# Designing a minibinder for a Rhodococcus glyoxalase

The target is a glyoxalase from the Rhodococcus erythropolis group.

Target sequence: MAFDISALNPKQQEVVAFWQGYNVPGEWRLGATDERGATEVFMKGDGFEWSILIEPNGEMATQERRDGGEWETGIEI

Starting binder: QRSLETWIKIVEELRKSGKVSTKELRKLDAALKYIMIVEGMLIYAKRKLEEGNEKAEEAIAELEEELEDGEEELEELIEEVEEEAAQ

Co-folded model of the target and the binder:
């Protein structure tokens, strides 16, 4: 699926471009940009879900869950 | 230490074998994808450190620990799946 990154600032676009080039197999989807400028990128597979929150300054925070379980706070960079 | 490419190949061979249940394949896929995501974040963080972002150093250490933990989990799952398939 094509990502429409026009709402993202250059630092955020760099993060999205990184993930597109790294190309982890799965169902990738770009989420909406919220009022504070943060945007989510989702990756879904059978039995797992990832959410990568991209901050306006380009920092990332992840959450993941397996088999529909509880969301677990992951890693921030 | 095994490379990500090796992990991918092992899981794919198990999938193609036809001896692994759909439930076990989901567990393997989830563990593998976790490792792939962590490795991606690690690559990105190392680039930021090389660019002078000193905050990336703590993230790299955390990511390396998570990678080791994820690899241990995947290895344990593979062993369990292979044992069950042999029964």
């Amino acid at each position: 699926m094509a990502f429409d990154i026009s709402a993202l600032n250059p630092k955020q676009q760099e993060v999205v471009a990184f993930w597109q080039g790294y190309n982890v197999p799965g169902e990738w989807r770009l989420g909406a940009t919220d009022e504070r400028g943060a945007t989510e990128v989702f990756m879904k597979g059978d039995g797992f879900e990832w959410s990568i929150l991209i901050e306006p300054n380009g920092e990332m925070a992840t959450q993941e869950r397996r088999d529909g379980g509880e969301w677990e706070t992951g890693i921030e960079i | 230490q095994r490379s990500l490419e090796t992990w991918i190949k092992i899981v794919e061979e198990l999938r193609k074998s036809g001896k692994v249940s759909t439930k076990e394949l989901r567990k393997l896929d989830a563990a593998l994808k976790y490792i792939m995501i962590v490795e991606g974040m690690l690559i990105y963080a190392k680039r930021k450190l090389e660019e002078g972002n000193e905050k990336a150093e703590e993230a790299i250490a955390e990511l390396e620990e998570e990678l080791e933990d994820g690899e241990e989990e995947l290895e344990e799952l593979i062993e369990e799946v292979e044992e069950e398939a042999a029964q």

All structures and binding effects described here are predicted by computation, and none is an experimental measurement.

## Helix 3 and the contact face of helix 2

What does p.Glu62Phe do in binder helix 3? It is computed to be unfavorable against the starting design, our initial reference. Glu62 only grazes the target's Ile75, whereas phenylalanine rests against it. The contacts do not explain the loss, though a ring at this peripheral site may be poorly buried.

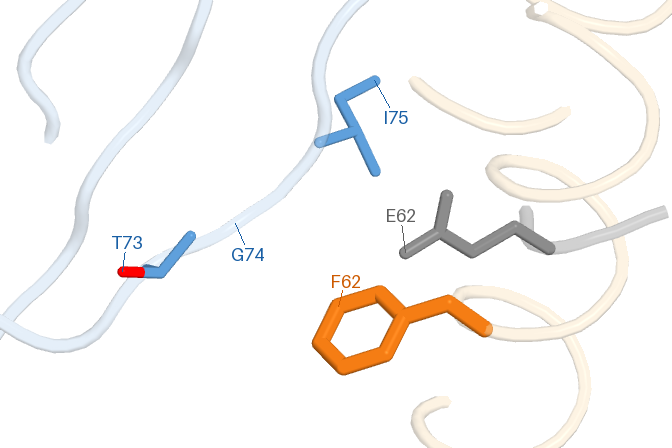
The p.Glu62Phe change near target Ile75, with the old side chain gray, the new one orange and target residues blue. These views use one predicted model apiece and draw its polar contacts as dashes; the discussion ignores those that don't recur across predictions.

How does a charge reversal in helix 2, p.Lys33Glu, fare? Computed binding goes down. Lys33 lies against the target's Val24, Pro25 and Phe48. Glutamate gives up Val24 and hydrogen-bonds to the backbone of target Asp46, while binder Met36 and Gly40 lose their backbone hydrogen bonds to target Tyr22. An acid may sit awkwardly beside this acidic loop.

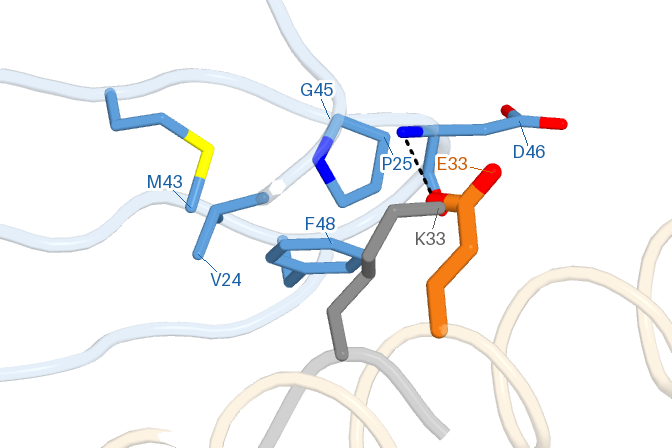
The p.Lys33Glu change with target Val24, Pro25, Asp46 and Phe48.

What about p.Ala30Met, a turn earlier? The predicted effect is negative. Alanine touches the target's Phe48, and methionine also reaches its Arg66. However, binder Glu73 loses its salt bridge to that arginine, suggesting that the longer side chain disturbs a useful pairing.

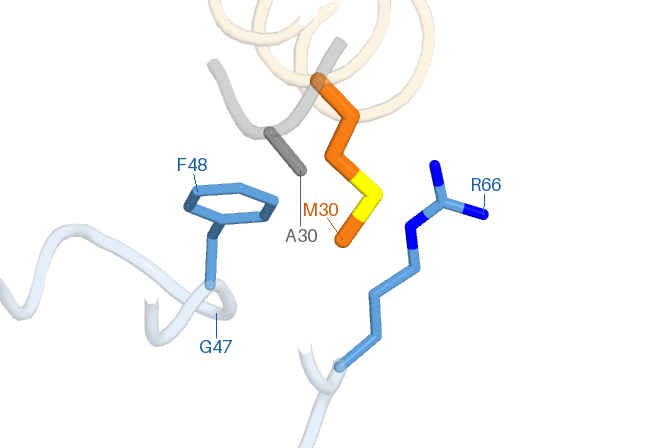
The p.Ala30Met change beside target Phe48 and Arg66.

What follows from adding a side chain with p.Gly40Leu? The variant is inferior by the score. Leucine contacts the target's Trp19 and Tyr22, but the backbone hydrogen bonds from binder Gly40 and Met36 to Tyr22 disappear. Glycine probably lets the helix approach closely enough to form them.

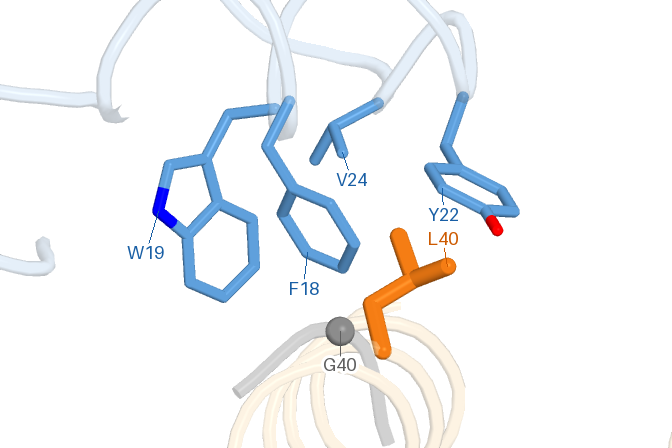
The p.Gly40Leu change facing target Trp19 and Tyr22.

How does the interface respond to p.Ile37Lys? The predicted effect is strongly negative. Ile37 nestles against the target's Met43 and Trp50, and with lysine no reliable binding arrangement emerges. Burying a charge among these nonpolar groups is the likely cost. The starting design remains the reference.

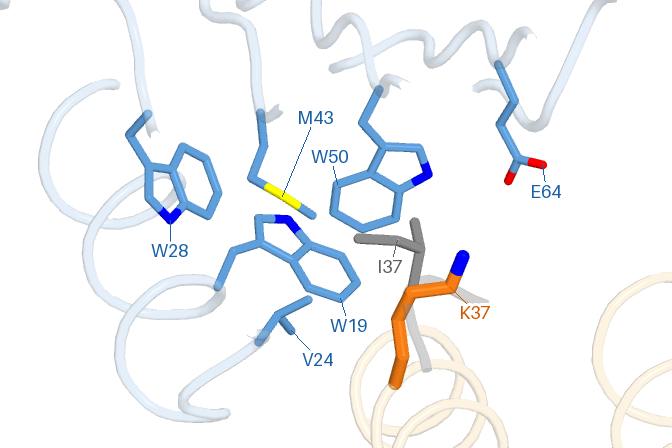
The p.Ile37Lys change near target Met43 and Trp50.

## The rim and flanking patches

What happens with p.Glu39Lys, at the rim of helix 2? Computed binding goes up, and this variant becomes the reference. Both side chains merely brush the target's Tyr22. Elsewhere, binder Asp29 and Lys33 gain hydrogen bonds to the backbones of target Asp46 and Pro25, respectively. No direct contact explains the gain, but removing a negative charge may help against an acid-rich target.

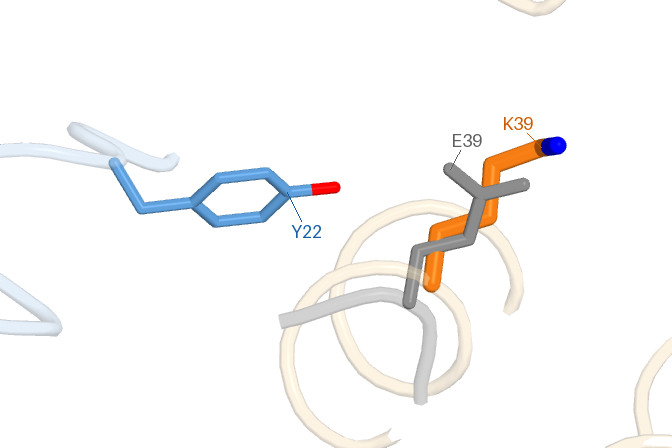
The p.Glu39Lys change next to target Tyr22.

How does p.Lys33Glu behave in this background? It is computed to be highly unfavorable. Lys33 here hydrogen-bonds to the target's Pro25 backbone and touches Met43, Gly45 and Phe48. Glutamate keeps only Phe48, and binder Asp29 loses its bond to target Asp46. The shorter, acidic side chain seems unable to span the site.

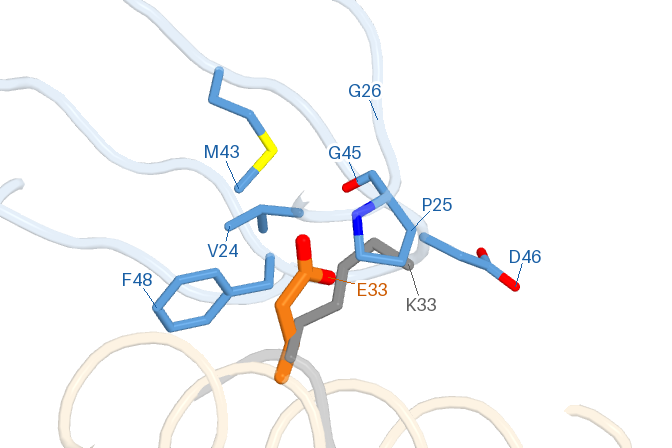
The p.Lys33Glu change with target Pro25, Met43, Gly45 and Phe48.

What does a larger ring, p.Tyr44Trp, do further along helix 2? The variant is superior by the score and is carried forward as the reference. Tryptophan retains tyrosine's contacts with the target's Phe18, Met60 and Ile77 and extends to Glu14 and Val15. Broader coverage of this mostly nonpolar patch plausibly outweighs the new proximity of binder Glu51 to the like-charged target Glu14.

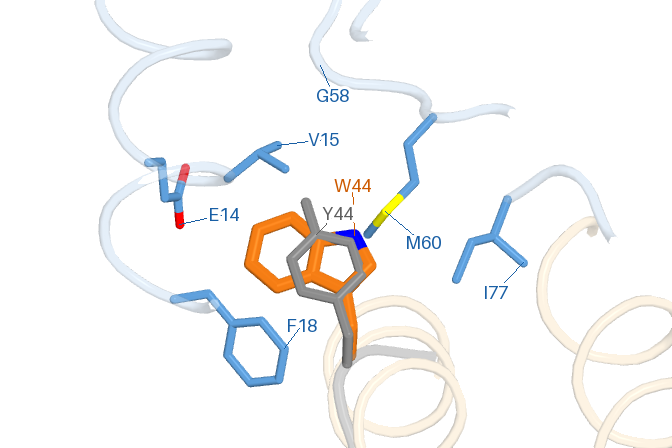
The p.Tyr44Trp change among target Glu14, Val15, Phe18, Met60 and Ile77.

And a ring introduced by p.Ala31Tyr? Computed binding falls. Alanine and tyrosine alike make only glancing contact with the target's Arg66, so the added bulk finds no new partner. The contacts offer no clear reason for the decline.

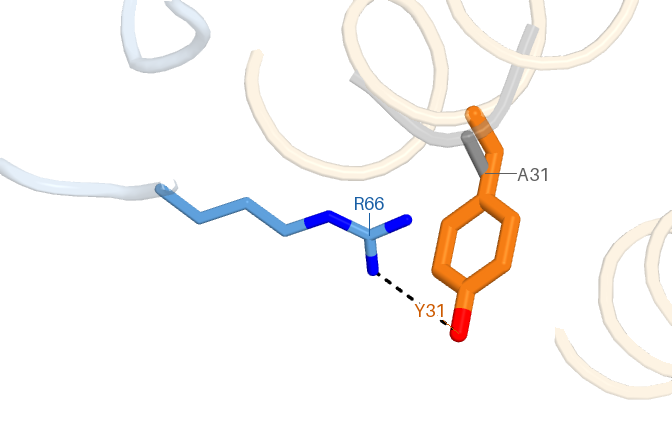
The p.Ala31Tyr change near target Arg66.

What is the effect of p.Trp44Arg? Computed binding drops sharply. Trp44 covers the target's patch around Phe18, Met60 and Ile77, whereas the arginine variant cannot be placed on the target with confidence. Although target Glu14 is nearby, a flexible, charged side chain appears to be a poor substitute for the ring. Trp44 stays.

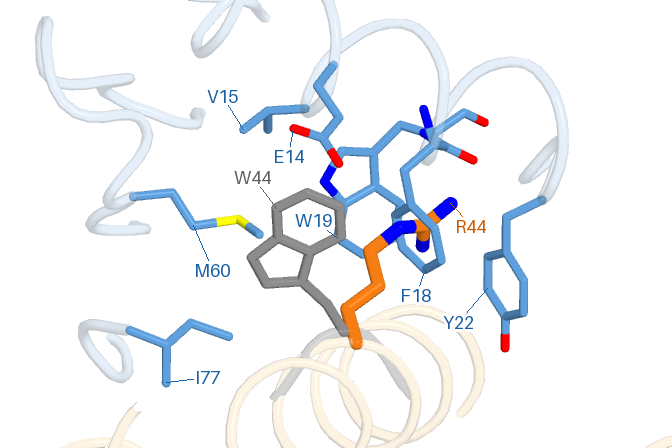
The p.Trp44Arg change, overlaid on the reference pose, with target Glu14, Phe18, Met60 and Ile77.

## The middle of helix 2

How does p.Tyr34Arg compare? The predicted effect is positive, making this the new reference. Tyr34 contacts the target's Phe48 and Glu64, while arginine lies against Trp50, despite approaching the positively charged Arg66. Binder Lys33 also gains contact with target Val24 and Pro25, and binder Ala30 with target Arg66. Arginine often pairs well with aromatic rings, which may contribute here.

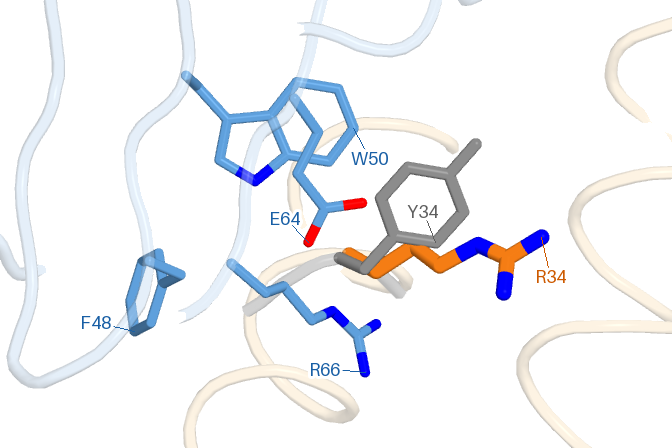
The p.Tyr34Arg change among target Phe48, Trp50, Glu64 and Arg66.

What does removing a charge with p.Lys33Leu do? Computed binding is essentially unchanged, so the reference keeps lysine. Leucine preserves contact with the target's Pro25 and Phe48 and adds Gly45, but loses Val24 and the hydrogen bond to the Pro25 backbone. Nonpolar contact apparently suffices here, even without a positive charge.

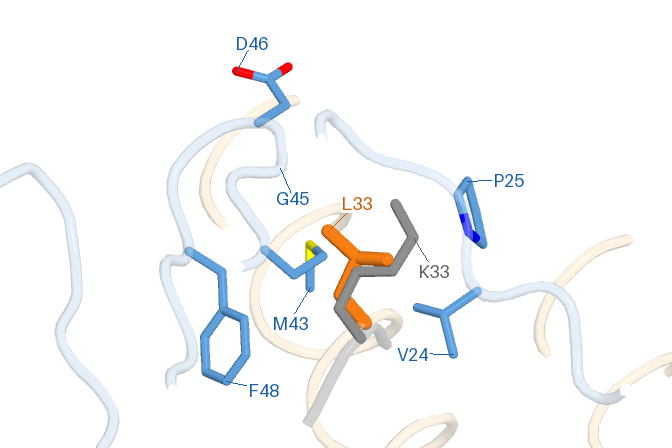
The p.Lys33Leu change with target Val24, Pro25, Gly45 and Phe48.

How does p.Gly40Leu fare alongside Arg34 and Trp44? It is far inferior by the score. Leucine again trades glycine's backbone hydrogen bond to target Tyr22 for contacts with Trp19 and Tyr22. Further away, binder Arg26 loses packing against target Asp46, and binder Ala30 against target Phe48 and Arg66. The bulk may shift the whole helix.

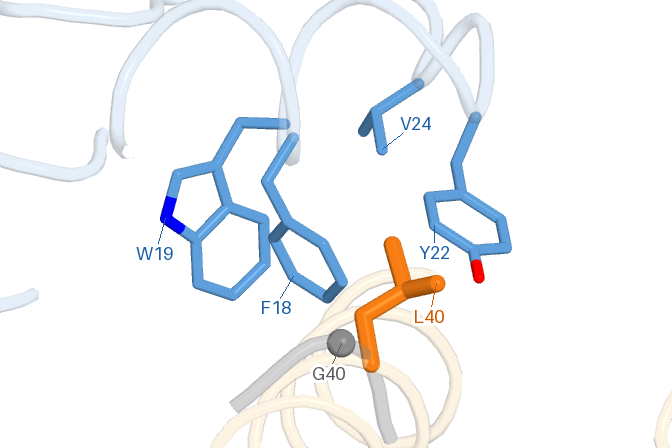
The p.Gly40Leu change beside target Trp19 and Tyr22.

What about its neighbor, p.Met41Tyr? The change is computed to be unfavorable. Methionine touches the target's Trp19, Thr62 and Ile77. Tyrosine leaves Ile77 but reaches further, hydrogen-bonding to target Trp50, Thr62 and Glu64. Meanwhile, binder Arg34 loses target Trp50 and binder Ile37 loses target Trp19. The rigid ring may gain its contacts at the expense of its neighbors.

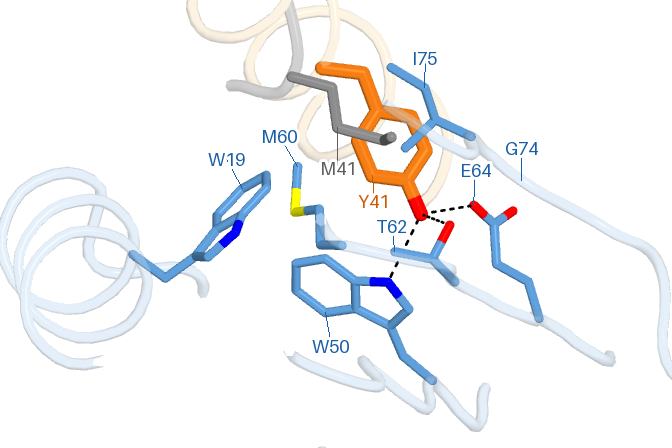
The p.Met41Tyr change with target Trp19, Trp50, Thr62 and Glu64.

## Helix 2 against the target's loops and helix

What results from p.Lys39Val? The predicted effect is neutral, and Lys39 is retained. Valine, like lysine, hardly meets the target's Tyr22. This suggests that the earlier gain here owes more to removing glutamate than to adding lysine.

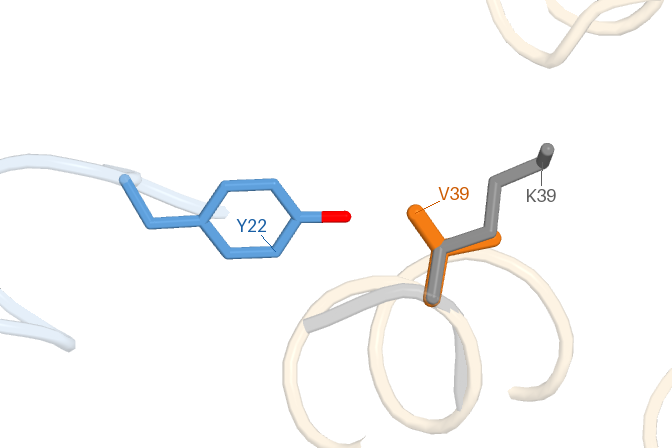
The p.Lys39Val change next to target Tyr22.

How is p.Ala30Asp received? The predicted effect is large and negative. Alanine fits against the target's Phe48 and Arg66. Aspartate keeps Phe48 and hydrogen-bonds to the backbones of target Asp46 and Gly47, but brings its charge close to Asp46. Binder Arg26 loses its salt bridge to that residue. Repulsion and the broken pairing probably outweigh the new bonds.

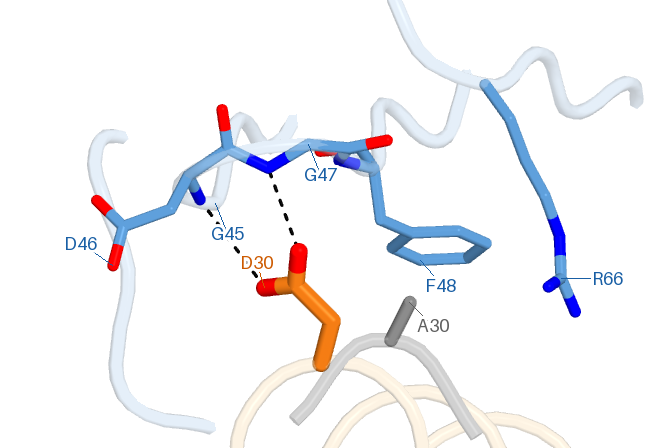
The p.Ala30Asp change near target Asp46, Gly47, Phe48 and Arg66.

What does p.Lys33Glu do with Arg34 next door? Computed binding goes down steeply. Glutamate touches only the target's Met43, abandoning lysine's contacts with Val24, Pro25 and Phe48. Binder Arg34 leaves target Trp50 and forms a salt bridge with target Glu64. Since leucine is tolerated at position 33, the negative charge is the likely problem.

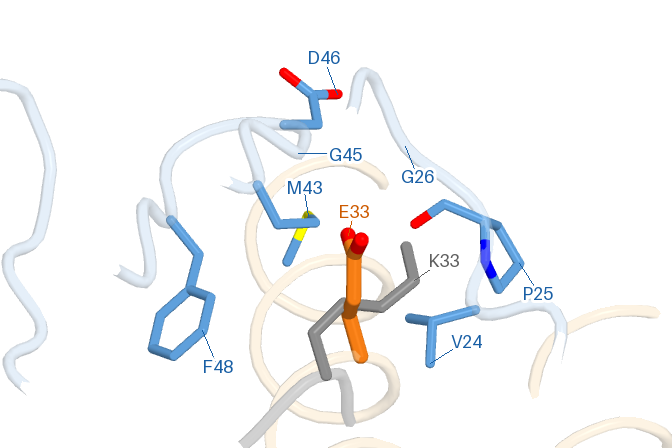
The p.Lys33Glu change with target Val24, Pro25, Met43 and Phe48.

What does a smaller nonpolar residue, p.Trp44Val, do? The variant is inferior by the score, and the reference stands. Valine still contacts the target's Phe18, Met60 and Ile77, but falls short of Glu14 and Val15. Its milder penalty compared with arginine suggests that nonpolar character holds this patch, while size improves the coverage.

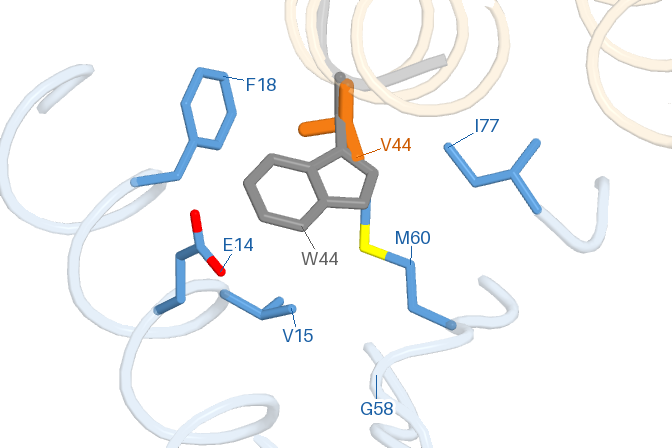
The p.Trp44Val change among target Glu14, Val15, Phe18, Met60 and Ile77.

## The whole interface

The best design carries p.Tyr34Arg/p.Glu39Lys/p.Tyr44Trp. It is far superior to the starting binder by the score, and its interface is predicted with confidence.

Final binder: QRSLETWIKIVEELRKSGKVSTKELRKLDAALKRIMIVKGMLIWAKRKLEEGNEKAEEAIAELEEELEDGEEELEELIEEVEEEAAQ

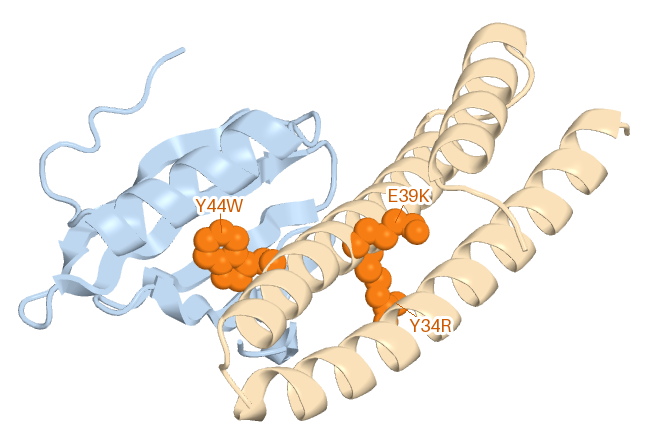
The final complex, with the target pale blue, the binder pale orange and the changed side chains as orange spheres.

The predictions favor a binder that lays helix 2 closely across the target's aromatic and nonpolar surface. Binder position 44 does best with a broad tryptophan ring over target Val15, Phe18, Met60 and Ile77. Nonpolar Ile37 and flexible Met41 fill the center around target Trp19, while Gly40 leaves room for backbone hydrogen bonding to target Tyr22.

Toward the target's Phe48, the predictions favor a small alanine at binder position 30, lysine or leucine at 33, and arginine at 34 against target Trp50. Position 39 accepts lysine or valine. Binder Arg26 and Glu73 form salt bridges with target Asp46 and Arg66, respectively, and binder Ala59 and Leu63 cover target Ile77 and Ile75, although none of these positions is varied here.

The predictions argue against acids at binder positions 30, 33 and 39, positive charges at 37 and 44, and extra bulk at 30, 31, 40, 41 and 62. New contacts alone do not ensure better computed binding, especially when they displace those that neighboring residues already make.